Q: The target is putative enoyl-CoA hydratase 1: MANKIVPKDELVNYIGTKVEPTGWYEVTQERINEFAHCTGDNYFMHVDVEKAKKTDLGGTIAHGLLTLSLTPYLMHNFPVPENMPHGLNYGYDKVRFLAPVRTGKRVRMHGVVQDVHWKDEHNCKFKVGVTVEIEGEEKPALYAEWILYYETVD

The starting minibinder is: GNNMTFKEWLSSLSQDKKIKIVTIIRKAMGAENEEDLKEILEEKLKEIPDLSEEKKEIVREHAREAFKDLKEGQQ

The two are predicted to dock like this:
């Protein structure tokens, strides 16, 4: 889904506004296995279905870092400035892993715009408190204060 | 009036006044609790004396909603 393109001088107007999620994303065993192989984190709770079934969780779970790494993909309806060829991850001020995401569950993300800081005419740090929801569960998978770097051109 | 959205109202203001208002909202979201939020809003809204009480209440409501949304996301 597309983000909202806004004039540069109106981006600050979004401070305090909620960023609504759109669709649900299913966290499949195949996606978990891909992340495990890519990162080298092959801990049995993520990749060994038969062994994980025997635990109190009753099956495999996503890496907490996989859930965090999904945030750029789950990013919908964020205000972004016009004439921005690309944005980059700048960092996070806070990350909390709150609940496990069991294989097969769906997630989506909502946020609240926390800050918009233009360093100069072309460079903006955009901070959003984001929550990754798990379908059907009250406790979210994670909360993070995500800092994006927006770079604009003339 | 109340027949404009908050963002539409902000867009109608000078950049300087817009920045003052959104700065209040940003600081309010950093409050530790509702008592702290109330103190921040009262202190900061005094710094904009030419804003009507009606508009100050609209700012308070927006800030309270933003604060609530952030705290719920952390539960």
């Amino acid at each position: 889904m597309a983000n909202k393109i806004v004039p540069k001088d109106e981006l600050v107007n979004y401070i305090g506004t909620k960023v609504e999620p759109t669709g649900w994303y299913e966290v499949t065993q195949e996606r978990i296995n891909e992340f495990a192989h890519c990162t080298g984190d092959n801990y049995f709770m993520h990749v060994d279905v038969e062994k994980a079934k025997k635990t109190d969780l009753g099956g495999t779970i996503a890496h907490g870092l996989l859930t965090l790494s999904l945030t750029p993909y789950l990013m919908h309806n964020f205000p972004v400035p016009e004439n921005m060829p690309h944005g980059l991850n700048y960092g996070y001020d806070k990350v909390r892993f709150l609940a496990p995401v069991r294989t097969g569950k769906r997630v989506r993300m909502h946020g609240v715009v926390q800050d918009v800081h233009w360093k100069d005419e072309h460079n903006c740090k955009f901070k959003v408190g984001v929550t990754v929801e798990i379908e059907g569960e009250e406790k979210p998978a994670l909360y993070a204060e995500w800092i994006l770097y927006y770079e604009t051109v003339d | 009036g109340n027949n404009m959205t908050f963002k539409e109202w902000l867009s109608s203001l000078s950049q300087d006044k817009k920045i003052k208002i959104v700065t209040i909202i940003r600081k309010a979201m950093g409050a530790e609790n509702e008592e702290d939020l109330k103190e921040i809003l009262e202190e900061k809204l005094k710094e904009i004396p030419d804003l009507s009480e009606e508009k100050k209440e609209i700012v308070r409501e927006h800030a309270r909603e933003a604060f609530k949304d952030l705290k719920e996301g952390q539960q």

A: Every structure and binding effect described here is computed, not measured.

Q: Does mutating the binder with K18E and R26E favour or disfavour binding?

A: It strongly disfavours predicted binding. Binder K18 hydrogen-bonds to the backbone of target D9 and rests against V12 and N13, while binder R26 forms a salt bridge with target D115. With both charges reversed, no reliable pose emerges. Repulsion from the target's acidic residues is plausible, though neither mutation is isolated.

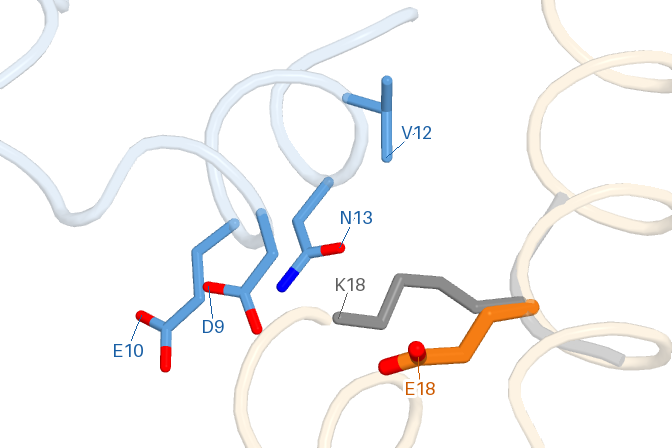
K18E, laid onto the earlier pose, with the old side chain gray, the new one orange, and target D9, E10, V12 and N13 blue. In every panel, a dashed line is a polar contact in that particular model; the text follows the consensus of the predictions, so the two can differ.

Q: How's binding affected by K7L?

A: Positively, in the prediction, so this mutant becomes the parent sequence. Lysine touches target N13, Y14 and T17; leucine keeps N13 and Y14, and binder K18 loses contact with target V12. A nonpolar side chain may suit the tyrosine's ring better than a charged one.

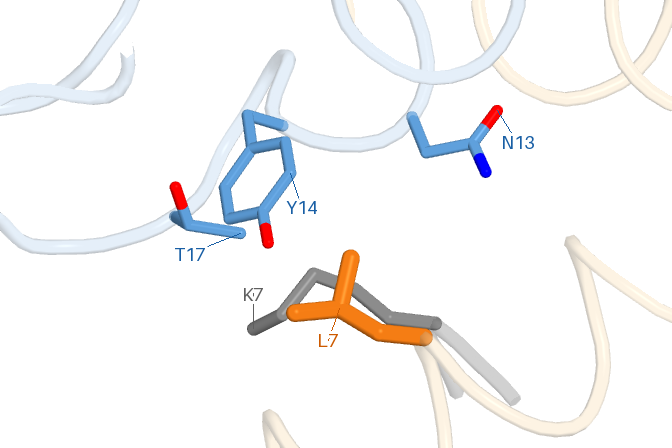
K7L beside target N13, Y14 and T17.

Q: Where does the L10M mutant land relative to the parent sequence?

A: Above it in predicted binding, and M10 carries forward. Both side chains lie against target N13, and binder S11 loses its hydrogen bond to that residue. Flexible methionine may fit more comfortably, but the contacts don't explain the gain.

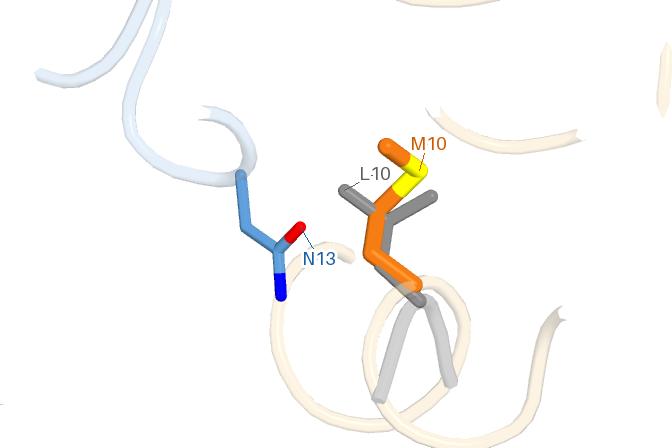
L10M beside target N13.

Q: Rate M10N with L70T: helps, hurts, or neutral?

A: Hurts badly, as modelled. Binder M10 meets target N13, and binder L70 nestles against target V112, Q114 and Y143; the mutant cannot be placed with confidence. Shorter, polar side chains probably sacrifice useful packing, although either mutation could be responsible.

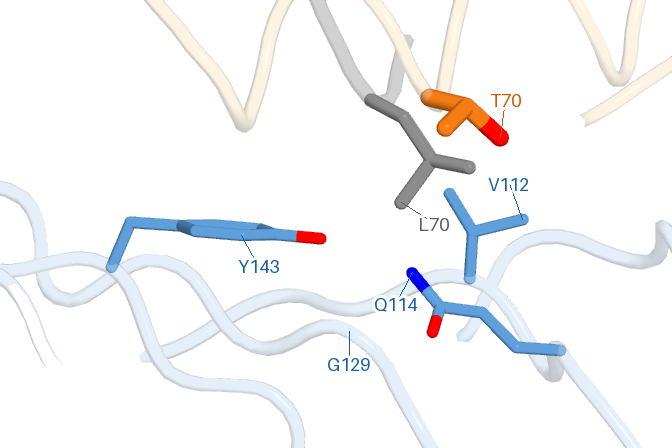
L70T among target V112, Q114, G129 and Y143.

Q: What is the expected binding outcome of S11D?

A: Probably much diminished binding. Serine only grazes target E10 and N13, yet aspartate leaves no convincing complex. A negative charge close to target E10 is a likely cause.

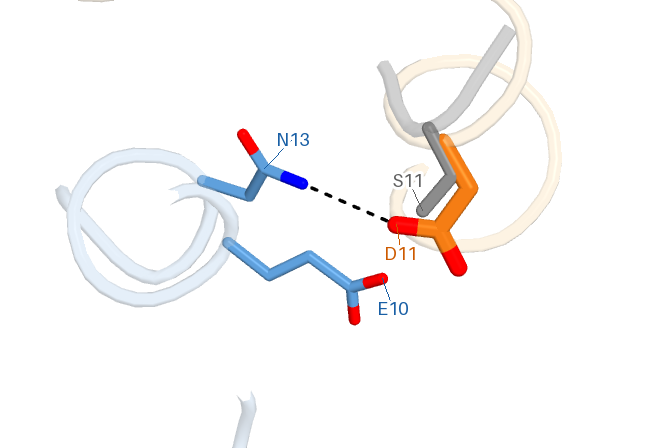
S11D near target E10 and N13.

Q: With M10N and R26H, is binding tightened or loosened?

A: Greatly loosened, by the look of the prediction, and the pose becomes uncertain. In the parent sequence, M10 touches target N13 and R26 pairs with target D115. Histidine, shorter and mostly uncharged, seems a poor substitute in that salt bridge, but M10N may contribute too.

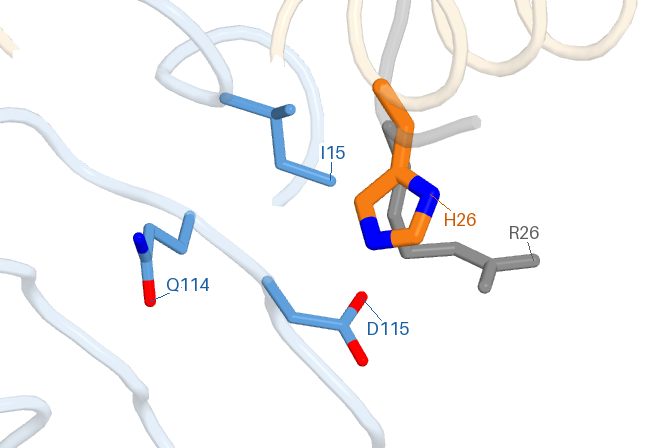
R26H near target I15, Q114 and D115.

Q: Does S11N favour or disfavour binding?

A: It disfavours computed binding, though less severely than aspartate. Where serine hardly reaches the target, asparagine leans on E10 and hydrogen-bonds to N13. Those added contacts don't account for the decline; both substitutions suggest this position prefers a small side chain.

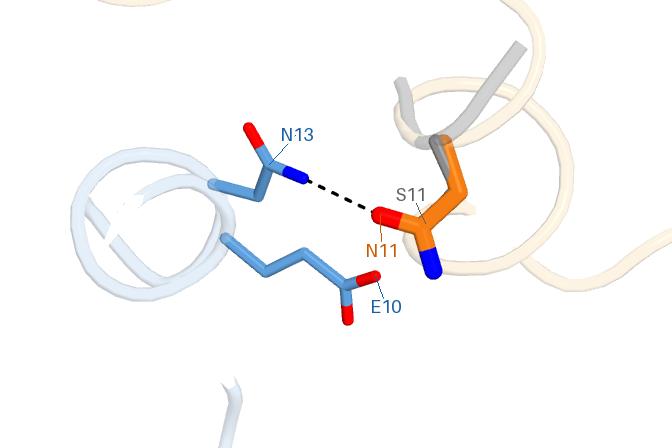
S11N near target E10 and N13.

Q: How's binding affected by G73Y?

A: Negatively, according to the prediction. Tyrosine presses against target L98, T131, P140 and Y143, which glycine only skims, and binder D69 gains contact with target V112. Perhaps the end of the binder's fourth helix needs glycine's flexibility or small size, but the contacts give no clear reason.

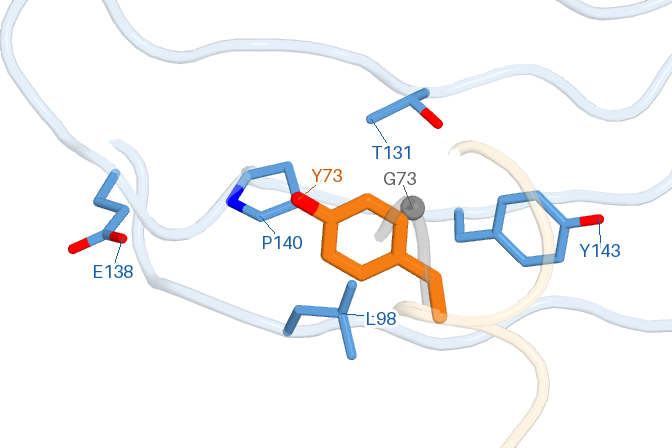
G73Y, with the old binder laid onto the new pose, near target L98, T131, P140 and Y143.

Q: Where does the mutant with V22L and R26A land relative to the parent sequence?

A: Far below it in predicted binding, with no dependable pose. Binder V22 touches target I15, and leucine may crowd that spot, while alanine cannot replace R26's salt bridge to target D115. Each mutant so far that replaces R26 fares very poorly, but each also carries another mutation.

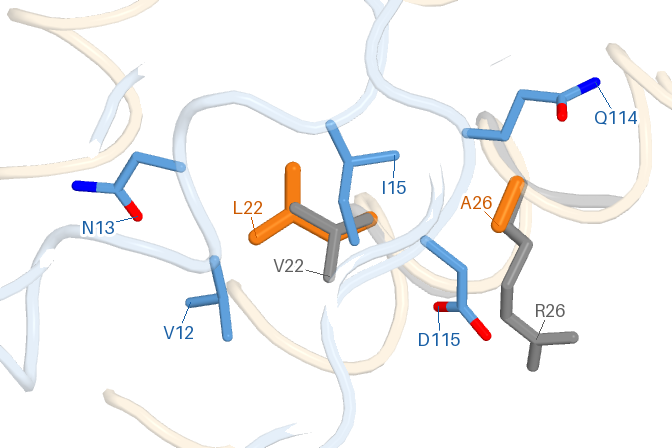
V22L and R26A facing target V12, I15, Q114 and D115.

Q: Rate V22I with D69R: helps, hurts, or neutral?

A: Hurts, as computed. Binder I22 keeps target I15 and adds V12. Binder D69 only brushes target K18 and V112, whereas arginine contacts both, reaches H110 and forms a salt bridge with E20. However, it also brings positive charge near target K18, and binder R26 loses packing against target D115. That repulsion, or extra bulk at position 22, may outweigh the gains.

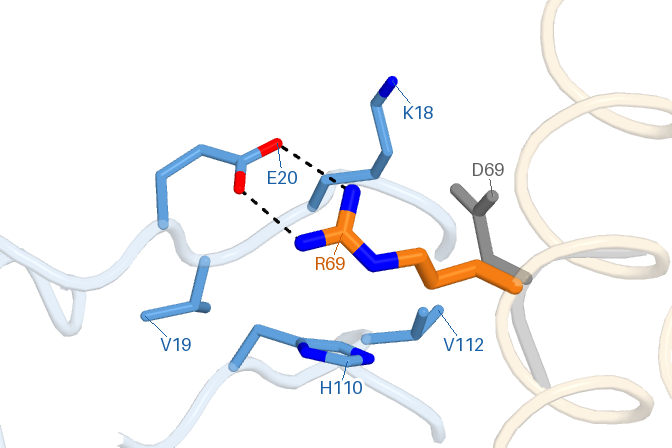
D69R among target K18, E20, H110 and V112.

Q: What is the expected binding outcome of V22A?

A: Probably improved binding, and A22 joins the parent sequence. Valine touches target I15, while alanine touches both V12 and I15, and binder Q15 now reaches target D9. The smaller side chain may let the binder's second helix settle closer.

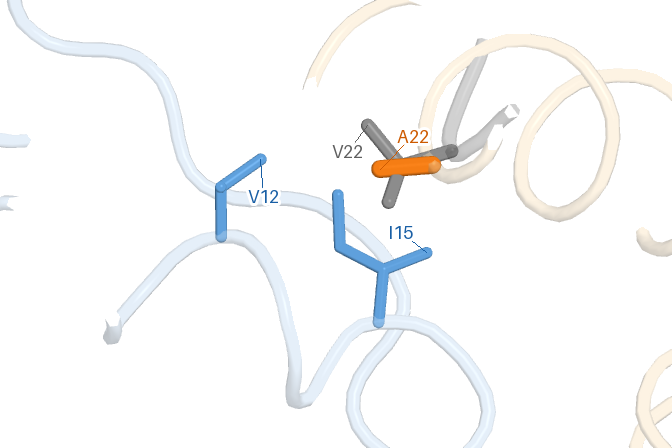
V22A beside target V12 and I15.

Q: With Q74V, is binding tightened or loosened?

A: Loosened, going by the prediction. Near the binder's C-terminus, Q74 hydrogen-bonds to target K94 and lies against Y143. Valine keeps the tyrosine contact but has no polar group for that bond, which likely explains the loss.

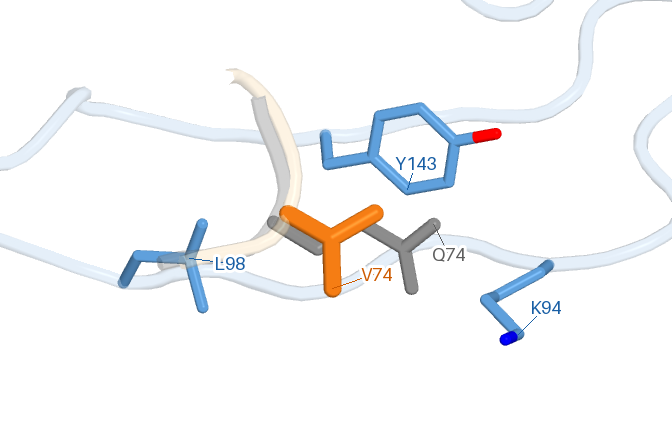
Q74V near target K94, L98 and Y143.

Q: Does M29I with D69L favour or disfavour binding?

A: It favours predicted binding, and both mutations carry forward. Binder M29 touches target G16 and Q114; isoleucine keeps only Q114. Binder L69 settles against target K18 and V112, which aspartate scarcely reaches. Meanwhile, target I15 trades contact with binder A22 for R26. Leucine plausibly suits valine and lysine's hydrocarbon stem, but neither mutation can take sole credit.

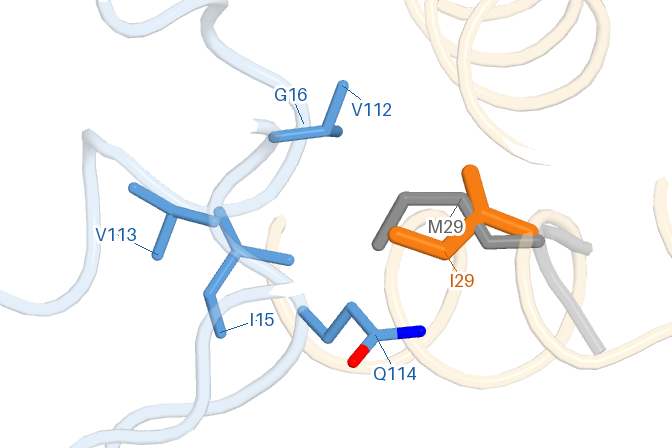
M29I near target I15, G16 and Q114.

Q: How's binding affected by I25V?

A: It isn't, really, in the prediction, so the parent sequence keeps I25. Both branched side chains reach target I15 from the second helix, suggesting that isoleucine's extra carbon adds little.

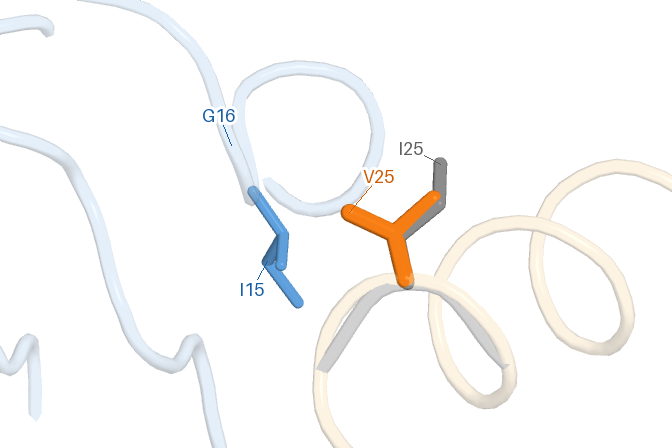
I25V beside target I15 and G16.

Q: Where does the F6Y mutant land relative to the parent sequence?

A: On par in computed binding, and F6 stays. From the first helix, phenylalanine grazes target N13, and tyrosine grazes N13 and I15. The added hydroxyl seems too peripheral to matter.

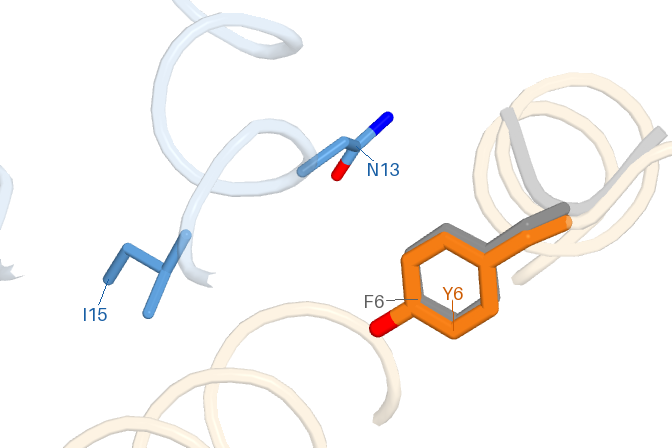
F6Y near target N13 and I15.

Q: Rate A66E: helps, hurts, or neutral?

A: Hurts greatly, as modelled, leaving no trustworthy pose. Binder A66, on the fourth helix, sits against target G16. Alanine facing glycine allows a close approach, which probably leaves no room for a long, charged glutamate.

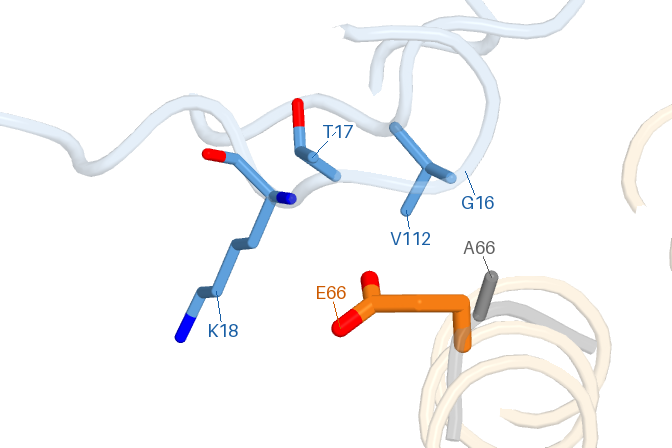
A66E facing target G16, T17, K18 and V112.

Q: What is the expected binding outcome of L70F?

A: Probably much diminished binding. Leucine contacts target V112, Q114 and Y143, but phenylalanine retains only Q114. Binder R26 and H62 also lose contact with target I15 and G16, respectively. A new salt bridge from binder K18 to target D9 and a backbone hydrogen bond from binder G73 to target T131 do not compensate. The rigid ring may fit poorly and shift the binder.

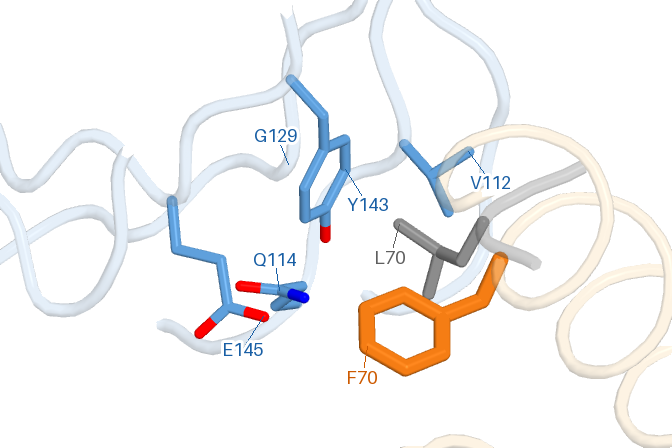
L70F among target V112, Q114, G129 and Y143.

Q: Which design is best overall?

A: The one carrying K7L, L10M, V22A, M29I and D69L, which has a confidently modelled interface and is predicted to bind far better than the start: GNNMTFLEWMSSLSQDKKIKIATIIRKAIGAENEEDLKEILEEKLKEIPDLSEEKKEIVREHAREAFKLLKEGQQ

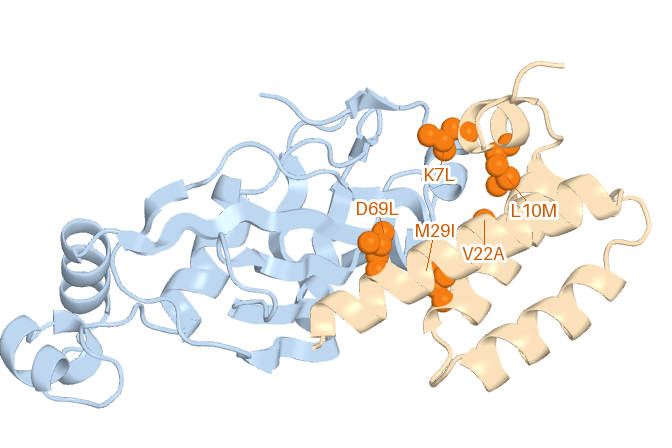
The final complex, with the target pale blue, the binder pale orange, and side chains that differ from the start as orange spheres.

Q: What does this target want from a binder?

A: The predictions favour moderately sized nonpolar side chains: binder L7 and M10 around target N13 and Y14, isoleucine or valine at 25 against target I15, and L70 against target V112, Q114 and Y143. Binder I29 and L69, supported only as a pair, cover target Q114, K18 and V112.

They favour small residues where the chains meet closely: binder A22 against target V12, and A66 against target G16. At the edges, binder S11 and G73 outperform the larger replacements tried. Among polar contacts, they favour keeping binder Q74 on target K94 and probably R26 on target D115, although R26 is never mutated alone.

They argue against acidic residues at binder positions 11 and 66, aromatic rings at 70 and 73, and reversing the charges at 18 and 26 together. Extra contacts alone do not ensure better predicted binding.